# Interface edits in a minibinder against a bacterial CYTH domain-containing protein

The target is a bacterial CYTH domain-containing protein.

Target sequence: MKQNKRNQRLQLLEVELRAKIDRVNLLNNKILLNKEYLEIDMYYRYAPEINKDWVVRIRRHLNDFFVTYKSNKKFGEGAWSEVEMQINKEVADKLHDFFLSNKFILDVIIEKNRKNFQYKNFEINIDQIKDLGIFIEAEVITDNVEEGRERILELFLELDIPSKDITEKGYVTLMKEALNGKSTR

Starting binder sequence: MSRERRREEIERLKRELDQVEELLEKVREKKEESGGGDEALDQLEHLLDTLYSDIMEELRRVEREDEEDDF

The predicted pose of the binder on its target:
């Protein structure tokens, strides 16, 4: 049997959970606010290849703009098709108009006001997301995913967040489910 | 008035071309790393080439108008 103990590297992983909440001020007077900002993500898919595992995103973070191409899946060799670049507003605007004129569809828009907090080893965000609601997100960097998840669950319990409201889904998934709100899917 | 605004537009369009060219370089580098055959990157490159040409045509139009006003 192999001895991998000597070659074992500490692998730090980001573990993240979210929950829908009903107050933007849940953490007021409990944890000091670090920063607050507006962030708008526009996700585009190329309609002729809508069922491929890739997207283009234009992100506005404060007054900075970024374009990102992401391809998620590979078999055996990994996924390498990733491009990201900061761009100015004029190029972002032209890319937006150009995509819509060239068979891209605007799949999802995630517009959020984020309040960022640091607490112990957690990064905590209170996100007010247009047309989706208010959420708390907690992240921890850990070498053990299950222990990280348990620590976030303990944090949410401390904050009186019902376990039924906790999810691992990202905002893109949640927004798509909300847009299909006439369906129980 | 018109002349000053055209000079500013020319400089803006040149900056836009520089950024699109940089995006194209990044896409082309990623295509080489992927060994080719990525239809998504091929399509993105094609679209960025088209955008570059569109901005270049706009730049040439504005440059022609600037020359005519000097006349």
């Amino acid at each position: 049997m192999k001895q991998n103990k000597r070659n074992q590297r500490l692998q730090l992983l980001e573990v993240e959970l979210r929950a829908k909440i009903d107050r933007v001020n849940l953490l007021n007077n409990k944890i000091l606010l670090n920063k607050e900002y507006l962030e708008i993500d526009m996700y585009y898919r190329y309609a002729p290849e809508i069922n491929k595992d890739w997207v283009v995103r234009i992100r506005r973070h404060l007054n900075d703009f970024f374009v990102t191409y992401k391809s998620n899946k590979k078999f055996g060799e990994g996924a390498w098709s990733e491009v990201e670049m900061q761009i100015n507003k004029e190029v972002a605007d032209k890319l937006h108009d150009f995509f819509l004129s060239n068979k891209f569809i605007l799949d999802v828009i995630i517009e959020k006001n984020r309040k960022n907090f640091q607490y112990k080893n957690f990064e905590i965000n209170i996100d007010q997301i247009k047309d989706l609601g208010i959420f708390i997100e907690a992240e921890v960097i850990t070498d053990n995913v299950e222990e990280g998840r348990e620590r976030i669950l303990e944090l949410f319990l401390e904050l009186d967040i019902p376990s039924k409201d906790i999810t691992e889904k990202g905002y893109v998934t949640l927004m798509k489910e909300a847009l299909n709100g006439k369906s129980t899917r | 008035m018109s002349r000053e605004r055209r000079r500013e537009e020319i400089e803006r369009l040149k900056r836009e071309l520089d950024q699109v060219e940089e995006l194209l370089e990044k896409v082309r580098e990623k295509k080489e790393e992927s060994g080719g055959g990525d239809e998504a990157l091929d399509q993105l490159e094609h679209l960025l080439d088209t955008l570059y040409s569109d901005i270049m045509e706009e730049l040439r139009r504005v440059e022609r108008e600037d020359e005519e006003d000097d006349f």

All structures and outcomes below are computational predictions, not laboratory measurements.

## 1. Arg12Tyr/Glu16Arg

The Arg12Tyr/Glu16Arg change seems to hurt predicted binding severely relative to the starting binder, which remains the reference. In the binder's first helix, Arg12 touches target Glu90, and Glu16 forms a salt bridge with target Lys94. The variant cannot be placed reliably on the target. Putting a positive charge beside that lysine is a plausible cause, although the edits are not separated.

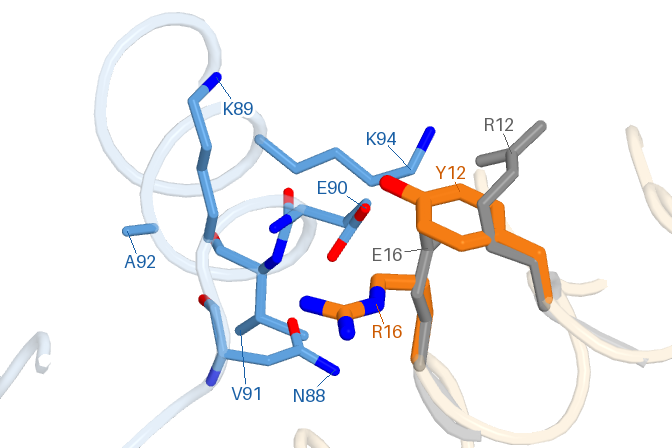
Arg12Tyr/Glu16Arg is laid onto the earlier pose near target Glu90, Val91 and Lys94, with old side chains gray, new ones orange and target residues blue. Throughout, dashed lines are the polar contacts of just the one model drawn; some don't hold up in repeat predictions, and the text doesn't count them.

## 2. Glu22Asp/Ala40Glu

Our calculations indicate that Glu22Asp/Ala40Glu strongly disfavors complex formation, so the reference stands. Binder Asp22 keeps the contact with target Met85. In the second helix, Glu40 lies against target Trp54 and Tyr69, as alanine does, and adds a salt bridge to target Lys73. A larger, charged group may fit poorly against these rings, but either edit could be responsible.

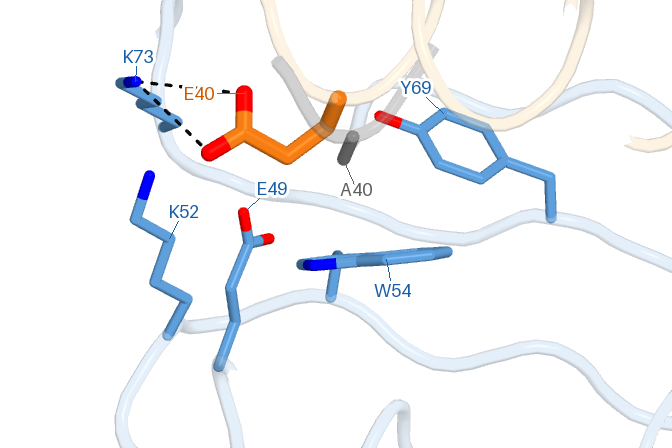
Ala40Glu is shown with target Trp54, Tyr69 and Lys73.

## 3. Leu23Ile/Lys26Tyr

Applied to this binder, Leu23Ile/Lys26Tyr is predicted to be highly detrimental and is not retained. In the reference's first helix, Leu23 meets target Val67 and Met85, while Lys26 lies along target Val83 and Met85. The variant yields no dependable binding geometry. A rigid ring may be unable to follow this strand surface as flexible lysine does.

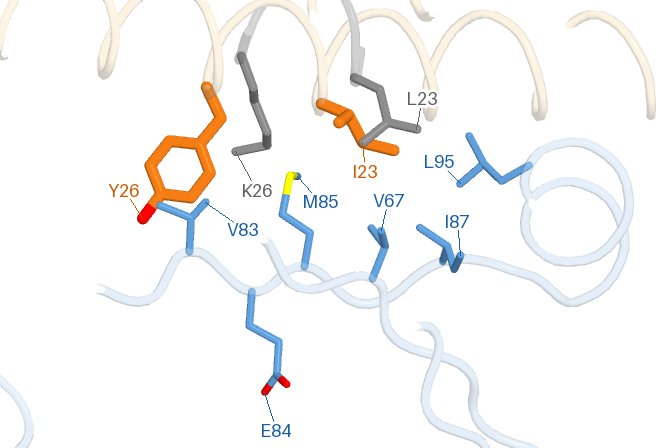
Leu23Ile/Lys26Tyr is shown with target Val67, Val83 and Met85.

## 4. Ala40Gly

Here Ala40Gly raises predicted binding, and the variant becomes the reference. Without its methyl group, binder position 40 only grazes target Trp54 and Tyr69, but other contacts appear. The backbone of binder Leu41 hydrogen-bonds to target Tyr69, binder Leu44 reaches target Phe99, and binder Gln19 gains a hydrogen bond to target Asn88. Removing bulk may let the second helix settle more favorably.

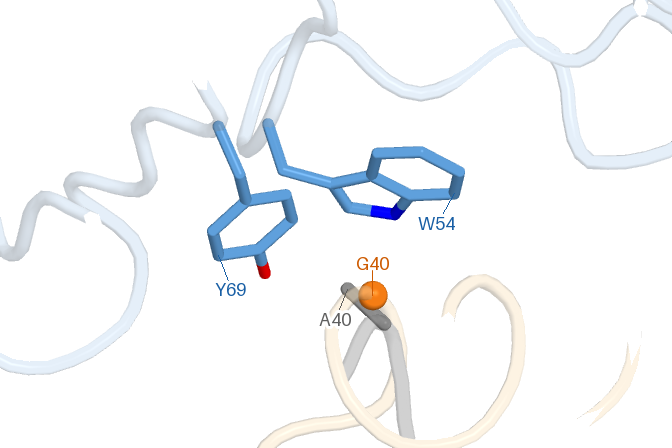
Ala40Gly is shown near target Trp54 and Tyr69, with the old binder laid onto the new pose.

## 5. Leu23Ile

Evaluated alone, Leu23Ile neither helps nor hurts predicted binding, and the reference is unchanged. Isoleucine preserves the hydrophobic contacts with target Val67 and Met85 and adds target Ile87. This tolerance points toward Lys26Tyr as the problem in variant 3, although that binder still carries Ala40.

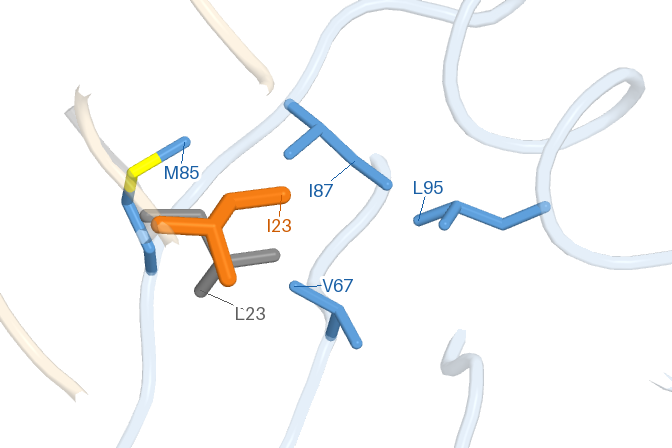
Leu23Ile is shown with target Val67, Met85 and Ile87.

## 6. His46Lys

The His46Lys variant is likely to bind about as well as the reference and is set aside. Neither side chain at this second-helix position makes a lasting contact with the target, so the added charge has no evident partner.

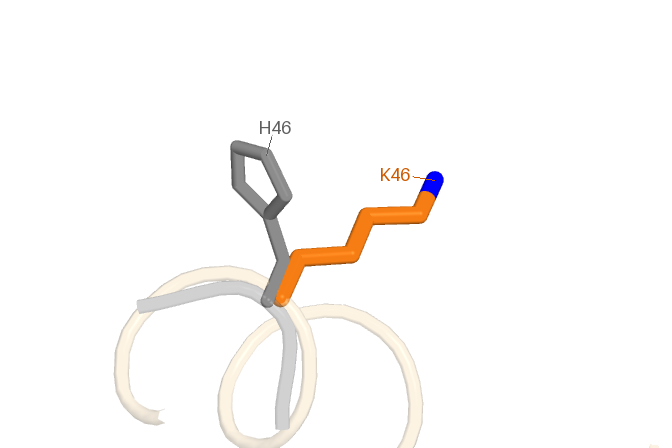
His46Lys is shown with no target residue near enough to draw.

## 7. Glu32Lys

The Glu32Lys change seems to do nothing for predicted binding and is not kept. Both glutamate and lysine at this first-helix position lack persistent target contacts, which probably explains why charge reversal is tolerated.

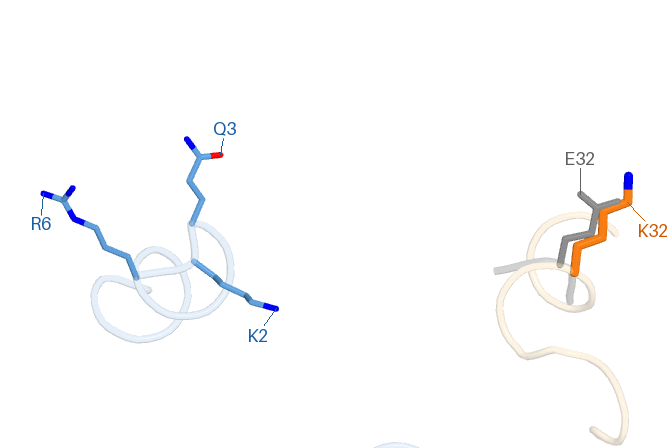
Glu32Lys is shown with target Lys2, Gln3 and Arg6.

## 8. Lys30Glu/Leu44Phe

Our calculations indicate that Lys30Glu/Leu44Phe favors complex formation, and both edits enter the reference. In the first helix, Glu30 retains lysine's contacts with target Ser81 and Val83 and adds a hydrogen bond to the backbone of target Glu82. In the second, Phe44 keeps leucine's contacts with target Tyr69 and Phe99 and extends to target Trp54 and Val56.

Nearby, binder Gln43 gains a hydrogen bond to target Trp54, and binder Leu47 exchanges target Asn102 for Tyr46. Repulsion between binder Glu39 and target Glu49 also disappears. The phenyl ring plausibly fills this aromatic patch better than leucine, but neither edit is tested alone.

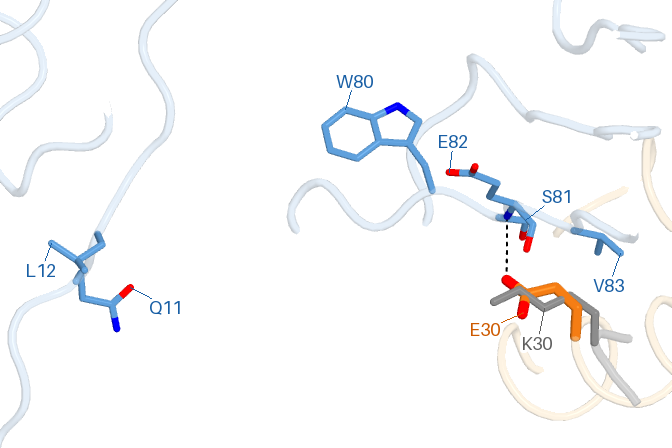
Lys30Glu is shown with target Ser81, Glu82 and Val83.

## 9. Ser34Thr

Applied to this binder, Ser34Thr is predicted to be neutral, leaving the reference in place. At the end of the first helix, threonine's extra methyl group firms up a marginal contact with target Ser81, apparently too small a gain to matter.

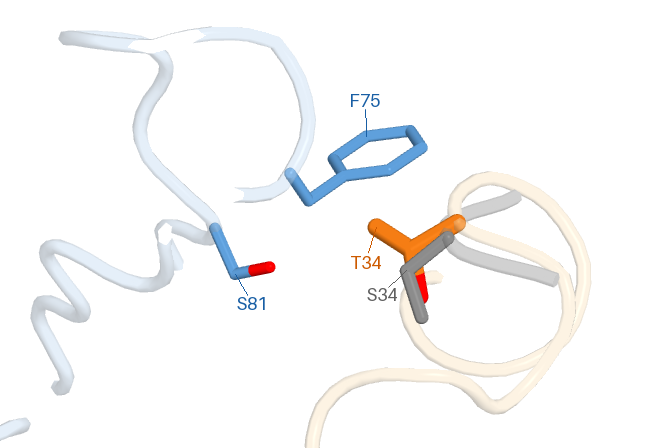
Ser34Thr is shown with target Phe75 and Ser81.

## 10. Arg12Gln/Asp54Ser

Here Arg12Gln/Asp54Ser keeps predicted binding steady and is not carried forward. Binder Gln12 touches target Glu90 and removes a positive charge near target Lys94. In the second helix, Ser54 gives up aspartate's faint contact with target Phe98. Binder Leu47 regains target Asn102, while binder Leu51 loses target Lys94. These changes may be minor or may cancel.

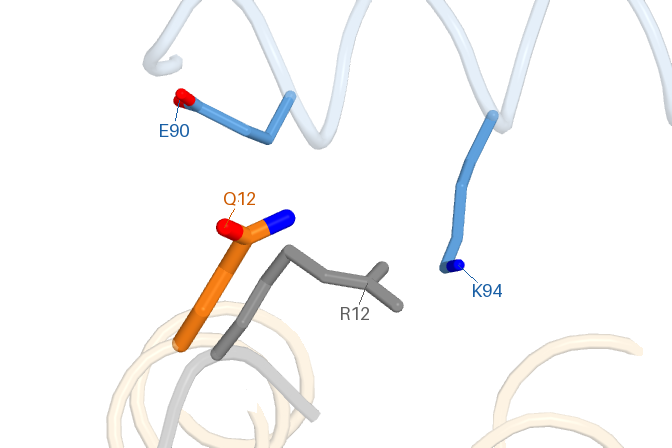
Arg12Gln is shown with target Glu90 and Lys94.

## 11. Leu48Asn/Leu51Ile

When evaluated, Leu48Asn/Leu51Ile hurts predicted binding, so the reference stays. Both edits lie in the second helix. Asn48, like leucine, only brushes target Leu95, while Ile51 keeps target Phe98 but trades target Lys94 for Leu95. Binder Gln43 loses its hydrogen bond to target Trp54, although the backbone of binder Gly37 gains one to target Lys73. Polarity beside a hydrophobic surface or altered branching could each account for the decline.

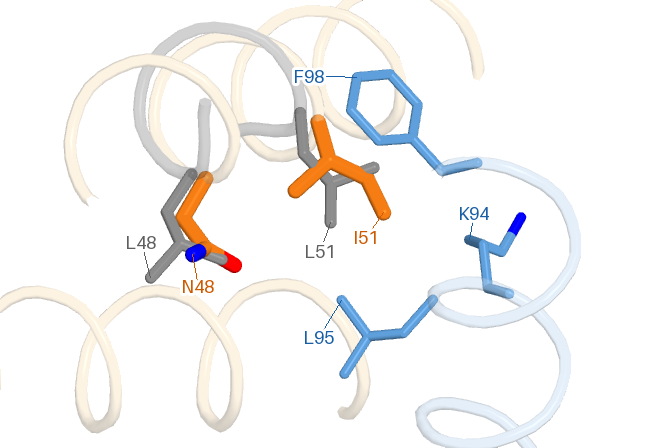
Leu48Asn/Leu51Ile is shown with target Lys94, Leu95 and Phe98.

## 12. Arg12Gln/Gly40Ser

The Arg12Gln/Gly40Ser variant is expected to bind about as avidly as the reference, which is retained. Binder Gln12 again touches target Glu90, and binder Ser40 and Leu47 now rest against target Trp54. Binder Asp38 loses its hydrogen bond to target Tyr69, and binder Leu51 loses target Lys94. In this background, position 40 appears to accept a small side chain, so glycine is not essential.

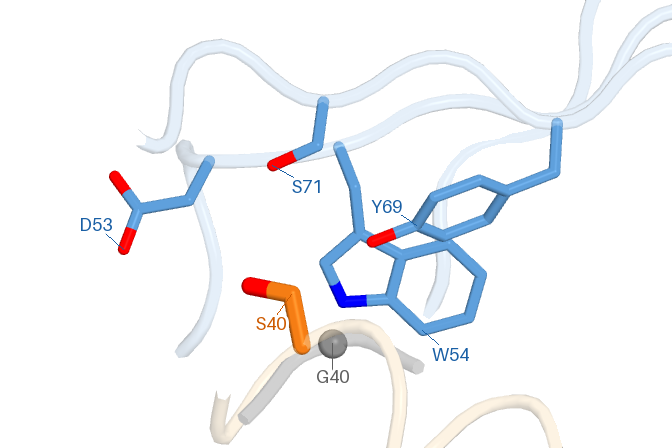
Gly40Ser is shown with target Trp54, Tyr69 and Ser71.

## 13. Leu23Ala/Leu48Gln

The Leu23Ala/Leu48Gln change seems to hurt predicted binding greatly and is discarded. Binder Ala23 keeps target Met85 but no longer reaches target Val67, and binder Gln48 remains at the fringe of target Leu95. Binder Gln19 loses target Met85 and Val91, and binder Gln43 loses its hydrogen bond to target Trp54. New contacts from binder Lys26, Phe44 and Leu47 do not compensate.

Because isoleucine is tolerated at position 23, hydrophobic bulk may be what counts there. However, both variants with a polar residue at position 48 fare worse, so that edit may contribute too.

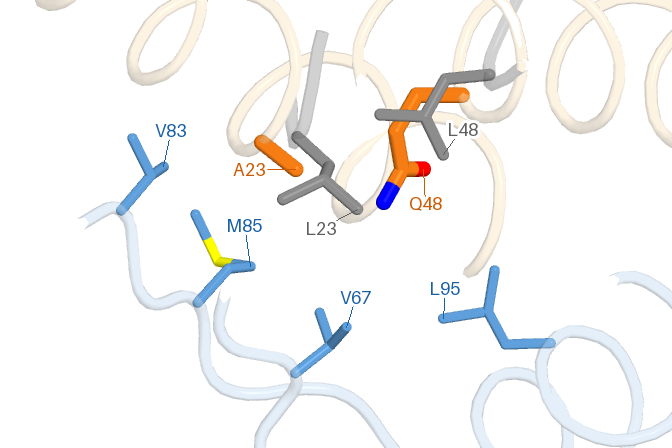
Leu23Ala/Leu48Gln is shown with target Val67, Met85 and Leu95.

## 14. Gln19Arg/Ile55Glu

Our calculations indicate that Gln19Arg/Ile55Glu strongly disfavors complex formation, and the reference holds. In the first helix, Arg19 loses glutamine's contact with target Ile87, and its hydrogen bond shifts from the backbone of target Asn88 to that of Gln86. In the second, Glu55 forms a salt bridge with target Lys94, but those from binder Glu16 and Glu58 vanish. The new carboxylate may compete for a lysine that is already paired, although the arginine could also be responsible.

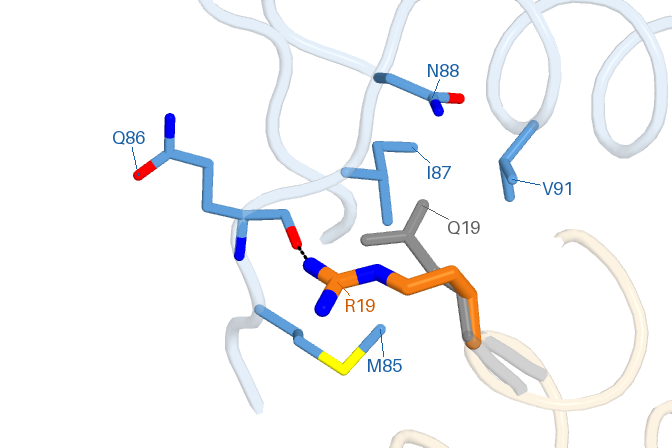
Gln19Arg is shown with target Met85, Gln86, Ile87, Asn88 and Val91.

## 15. Glu22Met/Glu30Ala

Applied to this binder, Glu22Met/Glu30Ala is predicted to be neutral and is not adopted. Binder Met22 preserves the contact with target Met85. Binder Ala30 loses target Ser81 and the hydrogen bond to the backbone of target Glu82, and only skims target Val83. Unless methionine offsets these losses, Glu30's contacts are dispensable, suggesting that variant 8 benefits from Phe44 or from removing Lys30.

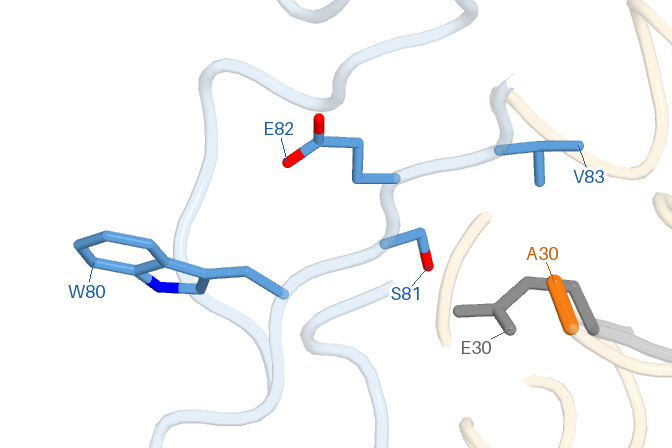
Glu30Ala is shown with target Ser81, Glu82 and Val83.

## Final design and target preferences

The best design is variant 8, which carries Lys30Glu/Ala40Gly/Leu44Phe. It has a confidently modelled interface and is predicted to bind far better than the starting binder.

Final binder sequence: MSRERRREEIERLKRELDQVEELLEKVREEKEESGGGDEGLDQFEHLLDTLYSDIMEELRRVEREDEEDDF

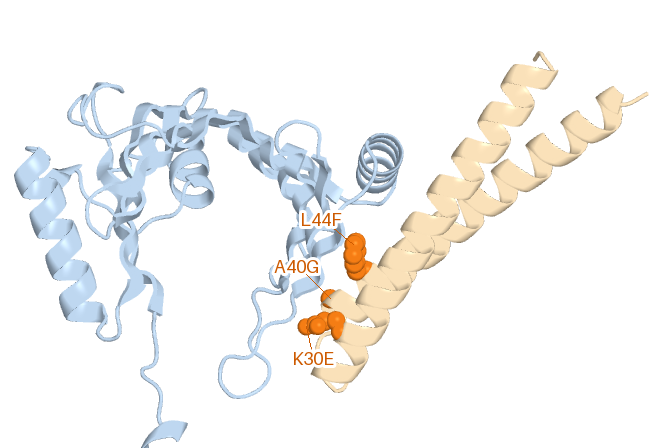
The final complex is shown with the target pale blue, the binder pale orange and side chains that differ from the start as orange spheres.

The predictions favor a binder that covers the target's aromatic and hydrophobic surfaces with well-fitted nonpolar side chains. Binder Phe44 spans target Trp54, Val56, Tyr69 and Phe99, with glycine or serine nearby at binder position 40. Binder Leu47 and Leu51 cover target Phe98, and leucine or isoleucine at binder position 23 suits target Val67 and Met85.

Among polar contacts, the favored design keeps binder Gln19 at the target Asn88 backbone, binder Asp38 at target Tyr69 and Ser81, and binder Gln43 at target Trp54. Binder Glu16 and Glu58 pair with target Lys94, beside nonpolar binder Ile55. Binder positions 12, 30, 32, 34, 46 and 54 tolerate at least some substitution.

The predictions argue against arginine at binder position 16 or 19, alanine at 23, tyrosine at 26, glutamate at 40 or 55, and polar residues at 48. Each appears only in a paired edit, so its individual cost is inferred. They also caution against pursuing new salt bridges for their own sake, since both variants that introduce one are predicted to bind far worse.